Redesigning an antibody Fv against the RhuM protein

The binder covers a patch of strands and neighbouring loops on the RhuM protein from Bacteroidales. This surface mixes exposed backbone with aromatic and charged side chains, and it runs out to the target's N-terminus.

Target sequence, possibly a single domain: MKRGIIIIENKTVSVTGNEVWMTATEIAGLFHAGVPAVNAAIKAVRKSDVLNDYEVCRYMRLENGLHADVYALEIIIPIAFRLNTYCTHVFRRWWKTEKYGRKL

Starting heavy and light variable domains: VH: EVKLVESGGDLVKPGGSLKLSCAASGFTFSNFEMSWVRQTPDKRLEWVATINQYGDSTYYPDSVKGRFTISRDNAKNTLYLQMSSLKSEDTAMYYCARSSRRDPSVMAYWGQGTTVTVSS VL: DIELTQSPSSLTVTAGEKVTMSCKSSQSQLNSDSDRLFVTWYQQKPGQPPKLLIYWGSTRYSGVPDRFTGSGSGRDFTLTISSVQAEDLAVYYCQNDLGLPYTFGAGTKLELK

In silico complex, binder last:
């Protein structure tokens, strides 16, 4: 099964594949942020999060045969609230509309 | 207790075929990637096949690609290796290995192995 | 393919001695998103299958004694046994952990005098 990737295009947020698992580089691309800023945000979220770290972080085989650390939606959402970019604003509004505006 | 028990190793002639089985117990089989790793008579270890937990992605080194097929039956907790066009260099102890949960390349548990000998 | 070169091919030591063995990779085993070392160490005692010893270059697997230490940087990795015991007599293999194909070193055999 293919891992899910979040994409922002024309102010529209969509998810490809199955369950979301994204690398730091892919999250950086999603939010138009530097990889160092994303890595710092990941570290901060993991340190403060009460969720089981294994359930939200994994080391996976990617399509090119190489392995990488990947992060679940439970990590990506808080990152969007820690970073201040146009794309994190788009993502935060999408998350609010899809989850709270439609009655969760 | 994680337990992996290989079977089906035999003496076969070059060009022959053989199917290995690995019976798994003590863990939820369908949650883990599984591999076959062989140890040749000179004690070298060689990875020969990997299958993901769903059975829908398989991986092989060039040395066995097209000749070996890894498969799994999650209802029976069993891993398989179908070998064909066997060569003398396929002579080895074949181990069933379970990947670690956190890293698919890490072979966290190994069976006792089953011996395949390819000789005229 | 990543080639792993282990040295020496064998060691003969006295119980209680410190032992260091080497695994050198043809490619860097660092991932750009992590400073973990992507090499795995296995121990194989005579007549037994390999057993996981150390992963990510330096993390001991559950139940592995503190006398086993993995370390390294870039392409060069070491396994150290601080005080060898009789039960440590085995062949030690390193494995690449960066991606497919999975490759192993030729092993270092540890023997007791």
């Amino acid at each position: 099964m293919k891992r899910g990737i979040i994409i922002i295009e024309n102010k529209t947020v969509s998810v490809t594949g199955n369950e979301v698992w994204m690398t730091a580089t892919e999250i950086a691309g999603l939010f138009h942020a530097g990889v160092p800023a994303v890595n710092a945000a990941i570290k901060a979220v993991r340190k403060s999060d009460v969720l089981n770290d294994y359930e939200v972080c994994r080391y996976m085989r990617l399509e090119n045969g190489l392995h990488a650390d990947v992060y679940a939606l439970e990590i990506i959402i808080p990152i969007a609230f820690r970073l201040n970019t146009y794309c994190t604003h788009v993502f935060r509004r999408w998350w609010k509309t899809e989850k709270y505006g439609r009655k969760l | 207790e994680v337990k992996l028990v290989e079977s089906g190793g035999d003496l076969v002639k070059p060009g022959g075929s053989l199917k290995l089985s690995c019976a798994a117990s003590g863990f939820t089989f369908s949650n883990f990637e599984m591999s076959w790793v062989r140890q040749t008579p000179d004690k070298r270890l060689e990875w020969v096949a990997t299958i993901n937990q769903y059975g829908d992605s398989t991986y092989y080194p060039d040395s066995v690609k097209g000749r070996f097929t890894i498969s799994r039956d999650n209802a029976k907790n069993t891993l398989y290796l179908q070998m064909s066009s066997l060569k003398s260099e396929d002579t080895a102890m074949y181990y069933c290995a379970r990947s670690s949960r956190r890293d698919p390349s890490v072979m966290a548990y190994w069976g006792q192995g089953t011996t395949v000998t390819v000789s005229s | 393919d990543i080639e792993l070169t282990q040295s020496p091919s064998s060691l003969t030591v006295t119980a209680g001695e410190k032992v260091t063995m080497s695994c050198k990779s043809s490619q860097s085993q660092l991932n750009s998103d992590s400073d973990r070392l992507f090499v795995t160490w296995y121990q194989q005692k005579p007549g037994q299958p390999p057993k996981l010893l150390i992963y990510w270059g330096s993390t001991r697997y559950s139940g592995v004694p503190d006398r086993f230490t993995g370390s390294g940087s870039g392409r060069d990795f070491t396994l150290t046994i601080s005080s060898v015991q009789a039960e440590d007599l085995a062949v030690y293999y390193c494995q690449n952990d960066l991606g497919l194909p999975y490759t192993f070193g030729a092993g270092t055999k540890l023997e007791l005098k």

Numbering runs sequentially along each chain rather than following an antibody scheme. Every structure and outcome here comes from computer prediction, and none from a laboratory measurement.

At the start, heavy CDR-H3 lies against target Tyr54 and Tyr59, while CDR-H2 reaches target Met1. Heavy Glu33 forms a salt bridge with target Arg61, and light Arg36 forms another with target Asp69. Each step modifies the running best and is compared with it.

Step 1. Heavy D56E + light Y102F alters two hydrogen-bonding residues. Heavy Asp56 bonds to the backbone of target Met1, and light Tyr102 bonds to target Arg61 and His67 while packing on the latter. The pair is predicted to weaken binding and is dropped. The variant cannot be placed reliably, so either the longer acid or the missing hydroxyl could be responsible.

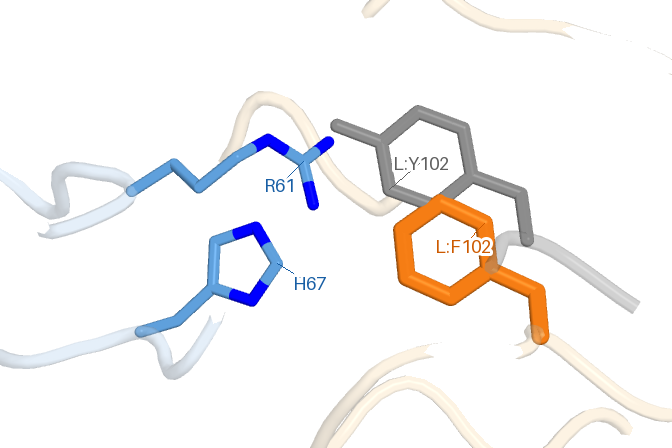
Light Y102F beside target Arg61 and His67, with the old side chain gray, the new one orange and the target blue, as in all close-ups. The close-ups each come from a single predicted structure, whose polar contacts are dashed; some don't hold up in repeat predictions, and the text doesn't count them.

Step 2. Light D33R + light Y102F combines the same hydroxyl removal with a charge reversal in CDR-L1, where Asp33 only grazes target Thr23, Ala24 and Thr25. Predicted binding weakens, again without a dependable pose. Two losses sharing Phe102 suggest that the hydroxyl matters, though neither isolates it.

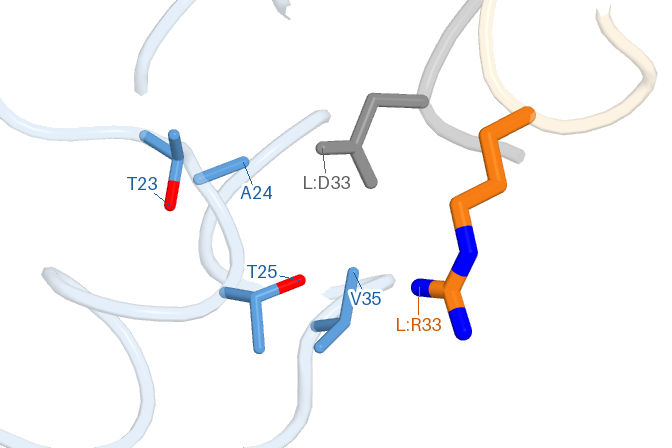
Light D33R near target Thr23, Ala24, Thr25 and Val35.

Step 3. Heavy D56E + light S34Y lengthens the acid at target Met1 and puts a ring in place of light Ser34, which brushes target Asp69. This is predicted to weaken binding, so the starting design stays. With the pose uncertain, there are no contacts to explain the result.

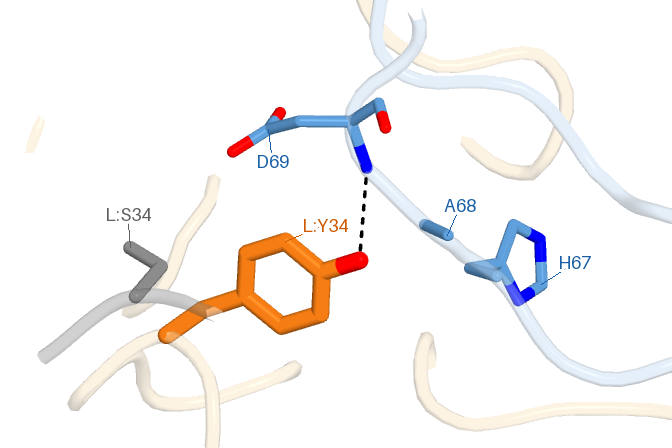
Light S34Y near target His67, Ala68 and Asp69.

Step 4. Heavy R102L + light S34V introduces two hydrophobic side chains. Heavy Arg102 packs on target Tyr54 and makes a backbone hydrogen bond with target Tyr59, while light Ser34 has only its faint contact with target Asp69. The pair is predicted to strengthen binding greatly and becomes the running best. Leu102 stays on target Tyr54, though without the backbone bond, and Val34 packs on target Tyr59. Covering both rings with nonpolar groups plausibly helps, but the credit cannot be divided.

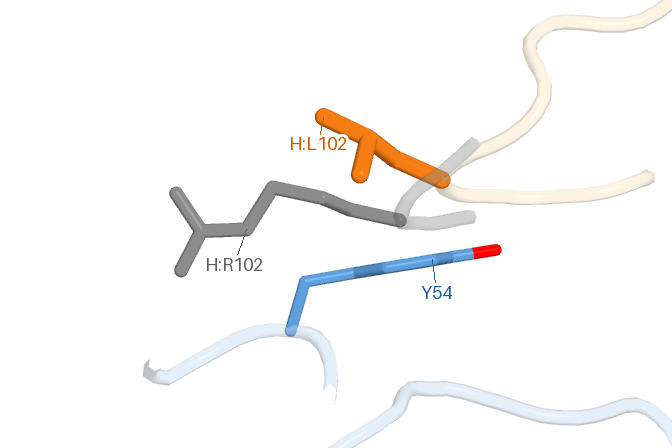
Heavy R102L against target Tyr54.

Step 5. Light W56V + light L100Y shrinks one side chain and enlarges another. Trp56 skims target Tyr59, while Leu100 packs on target Arg61 and Gly65 and shares a backbone hydrogen bond with that glycine. A large weakening of binding is predicted, and both changes are discarded. No trustworthy pose emerges. Tyrosine may crowd the interface, or the tryptophan may support nearby loops.

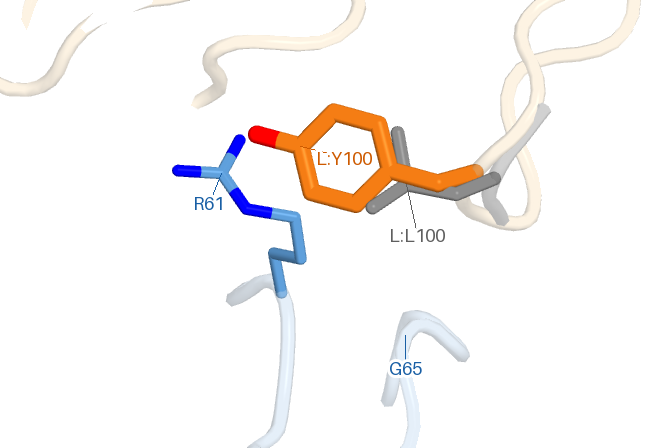
Light L100Y, overlaid on the earlier pose, with target Arg61 and Gly65.

Step 6. Heavy G55Y + heavy P104S replaces a glycine with no consistent target contact and a proline that packs on target Arg61 and His67. The combination is predicted to strengthen binding and is carried forward. The binder shifts, with Tyr55 packing on target Leu62 and Glu63. Ser104 bonds to target His67 and pairs its backbone with that of target Tyr59. Unlike proline, serine has a backbone NH to donate, which may suit this exposed strand.

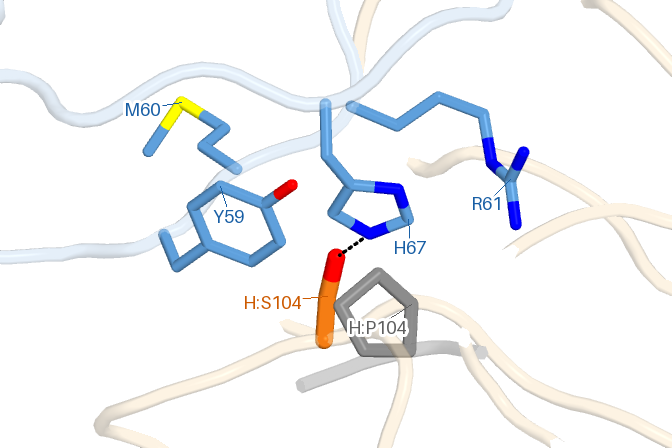
Heavy P104S with target Tyr59, Met60, Arg61 and His67.

Step 7. Heavy Y55N exchanges the ring on target Leu62 and Glu63 for a small amide. This is predicted to weaken binding sharply, so tyrosine stays. Asn55 finds no lasting contact and the pose moves, costing heavy Tyr54 its packing on target Met60 and heavy Arg101 its backbone bond to target Arg58. This single change suggests that the ring helps seat neighbouring residues too.

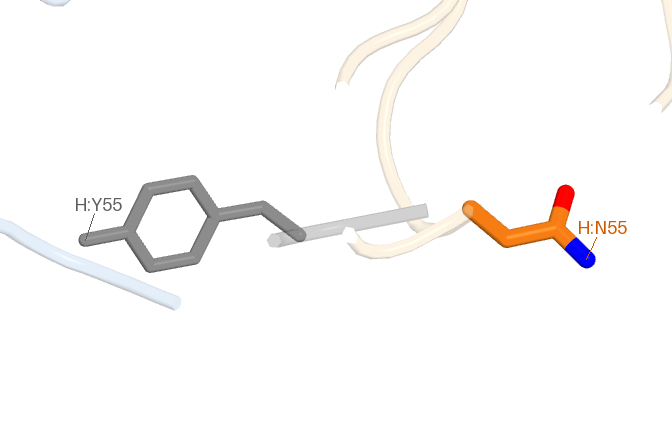
Heavy Y55N, with the old binder overlaid on the new pose and no target residue close enough to draw.

Step 8. Heavy Y55R offers the same target residues, Leu62 and Glu63, a long, positive side chain. Predicted binding is again much weaker. Arg55 forms no stable contact, even with the glutamate, and the binder shifts and loses the same neighbouring interactions. The site appears to favor a flat packing surface over length or complementary charge.

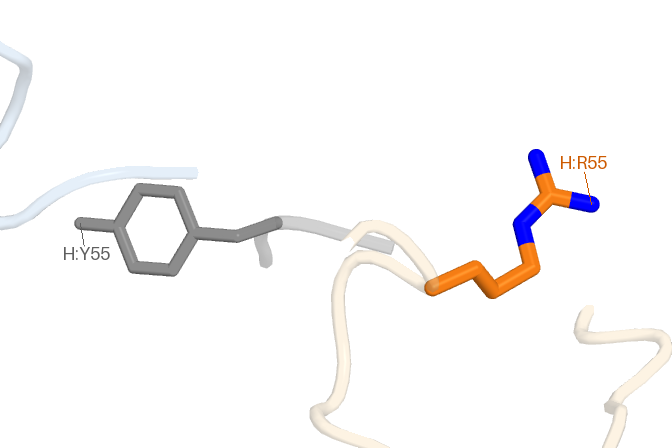
Heavy Y55R, with the old binder overlaid on the new pose and no target residue within drawing range.

Step 9. Heavy Y54W enlarges the ring that rests on target Met1, Lys2 and Met60. The change is predicted to strengthen binding, giving a new running best. Trp54 packs on target Lys2, Arg3, Trp21 and Met60, and heavy Asn52 gains a hydrogen bond to the backbone of target Arg61. The broader indole probably spans the space between the target's N-terminus and strand more fully.

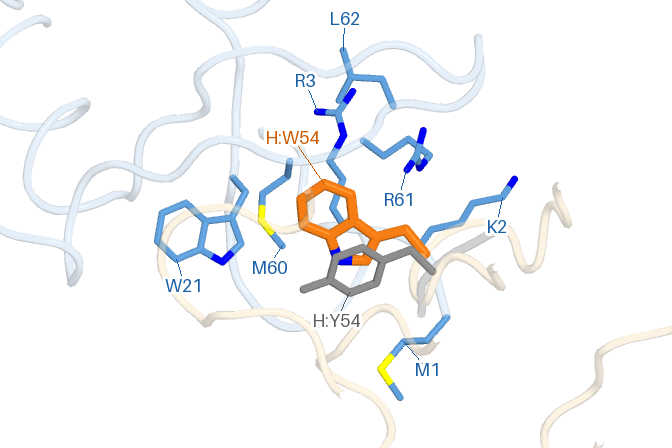
Heavy Y54W among target Met1, Lys2, Arg3, Trp21, Met60, Arg61 and Leu62.

Step 10. Heavy W54V + light R36N removes the indole from target Lys2, Arg3, Trp21 and Met60, along with the arginine paired with target Asp69. Together they are predicted to weaken binding severely and are not kept. The model settles on no clear pose. Lost packing, the lost salt bridge or both could explain this.

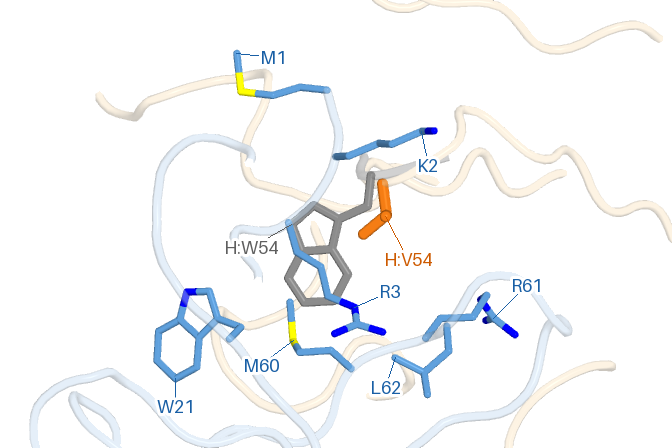
Heavy W54V, overlaid on the earlier pose, with target Lys2, Arg3, Trp21 and Met60 among its neighbours.

Step 11. Heavy N52E + heavy Y55D puts two acids into CDR-H2. Asn52 bonds to the backbone of target Arg61, while Tyr55 packs on target Leu62 and Glu63 and now also bonds to target Arg3. The prediction is a large weakening of binding. In a shifted pose, Glu52 forms a salt bridge with target Arg61, but Asp55 hardly reaches target Lys2 and heavy Trp54 leaves target Arg3. The new ion pair apparently cannot repay the lost contacts.

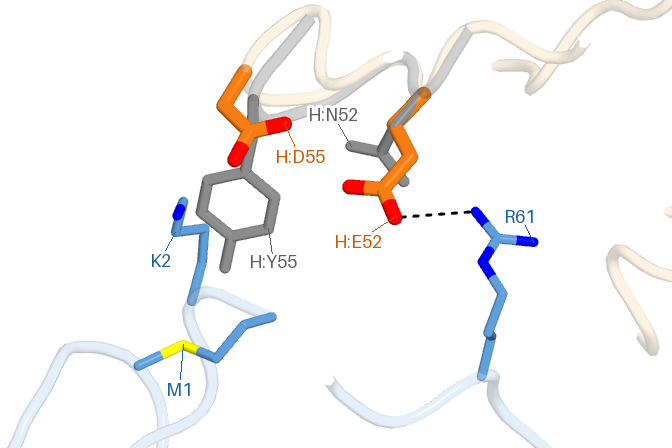
Heavy N52E + heavy Y55D, with the old binder overlaid on the new pose, near target Met1, Lys2 and Arg61.

Step 12. Heavy W54F + heavy L102R trims the ring on target Lys2, Arg3, Trp21 and Met60 and restores the original arginine. Leu102 at this point packs on target Tyr54 and has regained the backbone bond with target Tyr59. The pair is predicted to weaken binding and is set aside. Phe54 no longer reaches target Trp21. Arg102 keeps the leucine's contacts and adds target Asp53, but sits near target Arg46. Reduced packing and charge repulsion are both plausible causes.

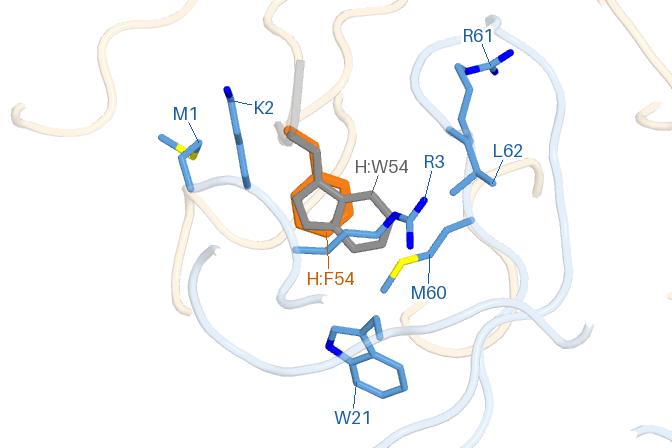
Heavy W54F, with target Lys2, Arg3, Trp21 and Met60 among the residues shown.

Step 13. Light F38Y adds a hydroxyl to a ring that packs on target Tyr59. Predicted binding weakens greatly, so phenylalanine remains. Tyr38 keeps the packing and bonds to target Asp69, but the binder shifts. Heavy Trp54 loses target Trp21, and the hydrogen bonds from heavy Asn52 and Tyr55 to target Arg61 and Arg3 disappear. One local bond seems to cost several distant interactions.

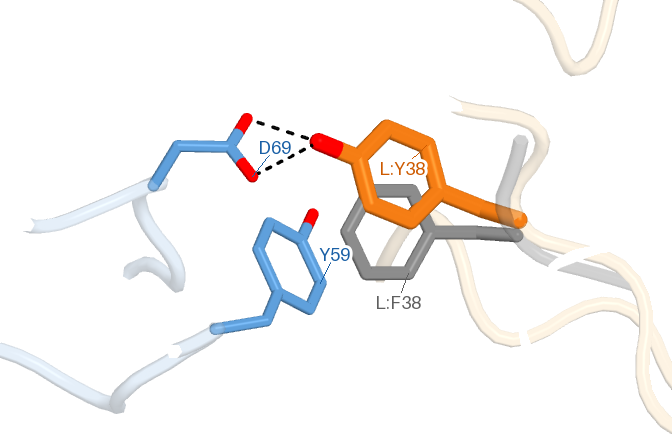
Light F38Y, with the old binder overlaid on the new pose, beside target Tyr59 and Asp69.

Step 14. Heavy S30I places a hydrophobic side chain in CDR-H1, where serine just grazes target Met1. Predicted binding is essentially unchanged, and the running best stands. Ile30 does pack on the methionine, but a chain end is often mobile, so this contact may be worth little.

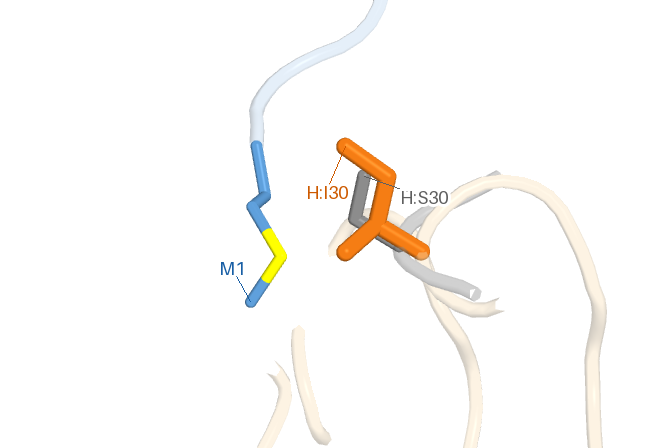
Heavy S30I next to target Met1.

Step 15. Heavy N52E, this time alone, replaces the amide bonded to the backbone of target Arg61. It is predicted to weaken binding greatly and is dropped. Glu52 scarcely contacts that arginine, and heavy Tyr55 loses target Arg3 and Leu62. Glutamate is longer than asparagine and cannot donate a side-chain hydrogen bond, which may unsettle the loop. This change could therefore account for the loss in step 11 without help from Asp55.

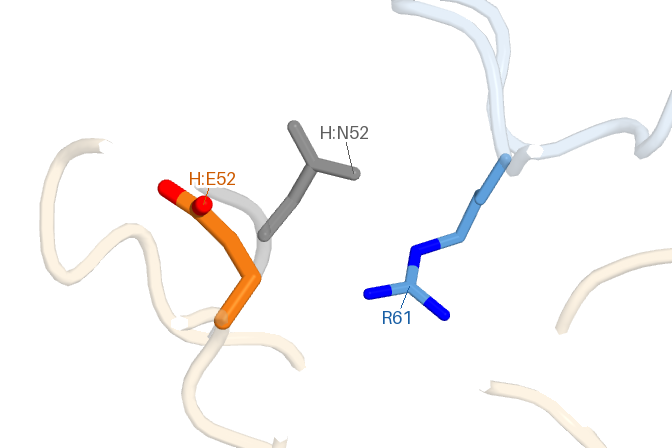
Heavy N52E beside target Arg61.

The overall best is the design from step 9, carrying heavy Y54W + G55Y + R102L + P104S and light S34V. Its interface is modelled with confidence, and it is predicted to bind far more strongly than the start.

Final sequences: VH: EVKLVESGGDLVKPGGSLKLSCAASGFTFSNFEMSWVRQTPDKRLEWVATINQWYDSTYYPDSVKGRFTISRDNAKNTLYLQMSSLKSEDTAMYYCARSSRLDSSVMAYWGQGTTVTVSS VL: DIELTQSPSSLTVTAGEKVTMSCKSSQSQLNSDVDRLFVTWYQQKPGQPPKLLIYWGSTRYSGVPDRFTGSGSGRDFTLTISSVQAEDLAVYYCQNDLGLPYTFGAGTKLELK

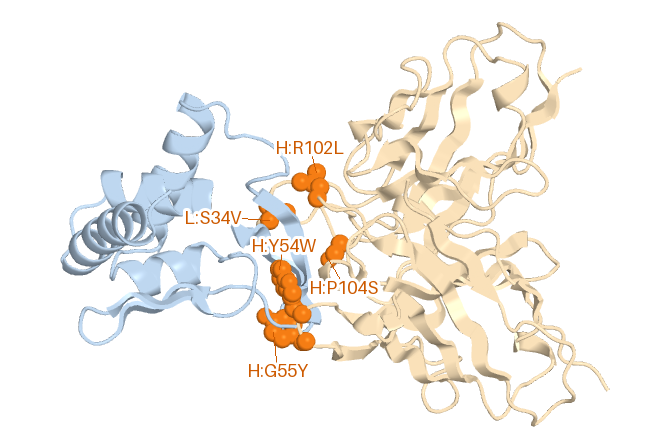
The whole final complex, with the target pale blue, the binder pale orange and side chains that differ from the start as orange spheres.

Against this target, the predictions favor two aromatic residues in CDR-H2: heavy Trp54 reaching target Trp21 and Met60, and heavy Tyr55 covering target Leu62 and Glu63. Beside them, heavy position 52 does better with a short amide bonded to the backbone of target Arg61. Nonpolar side chains appear to suit the target's tyrosines, with heavy Leu102 on Tyr54 and light Val34 and Phe38 on Tyr59. Heavy Ser104 supplies hydrogen bonds along the strand, although it, Leu102 and Val34 were only tested in pairs.

The favored design also keeps heavy Glu33 and light Tyr102 on target Arg61, and light Arg36 on target Asp69. The predictions argue against glutamate at heavy 52, asparagine or arginine at heavy 55, and tyrosine at light 38. More tentatively, they disfavor smaller side chains at heavy 54 and positive charge at heavy 102. An added hydrogen bond or salt bridge is best avoided when it pulls CDR-H2 off its contacts.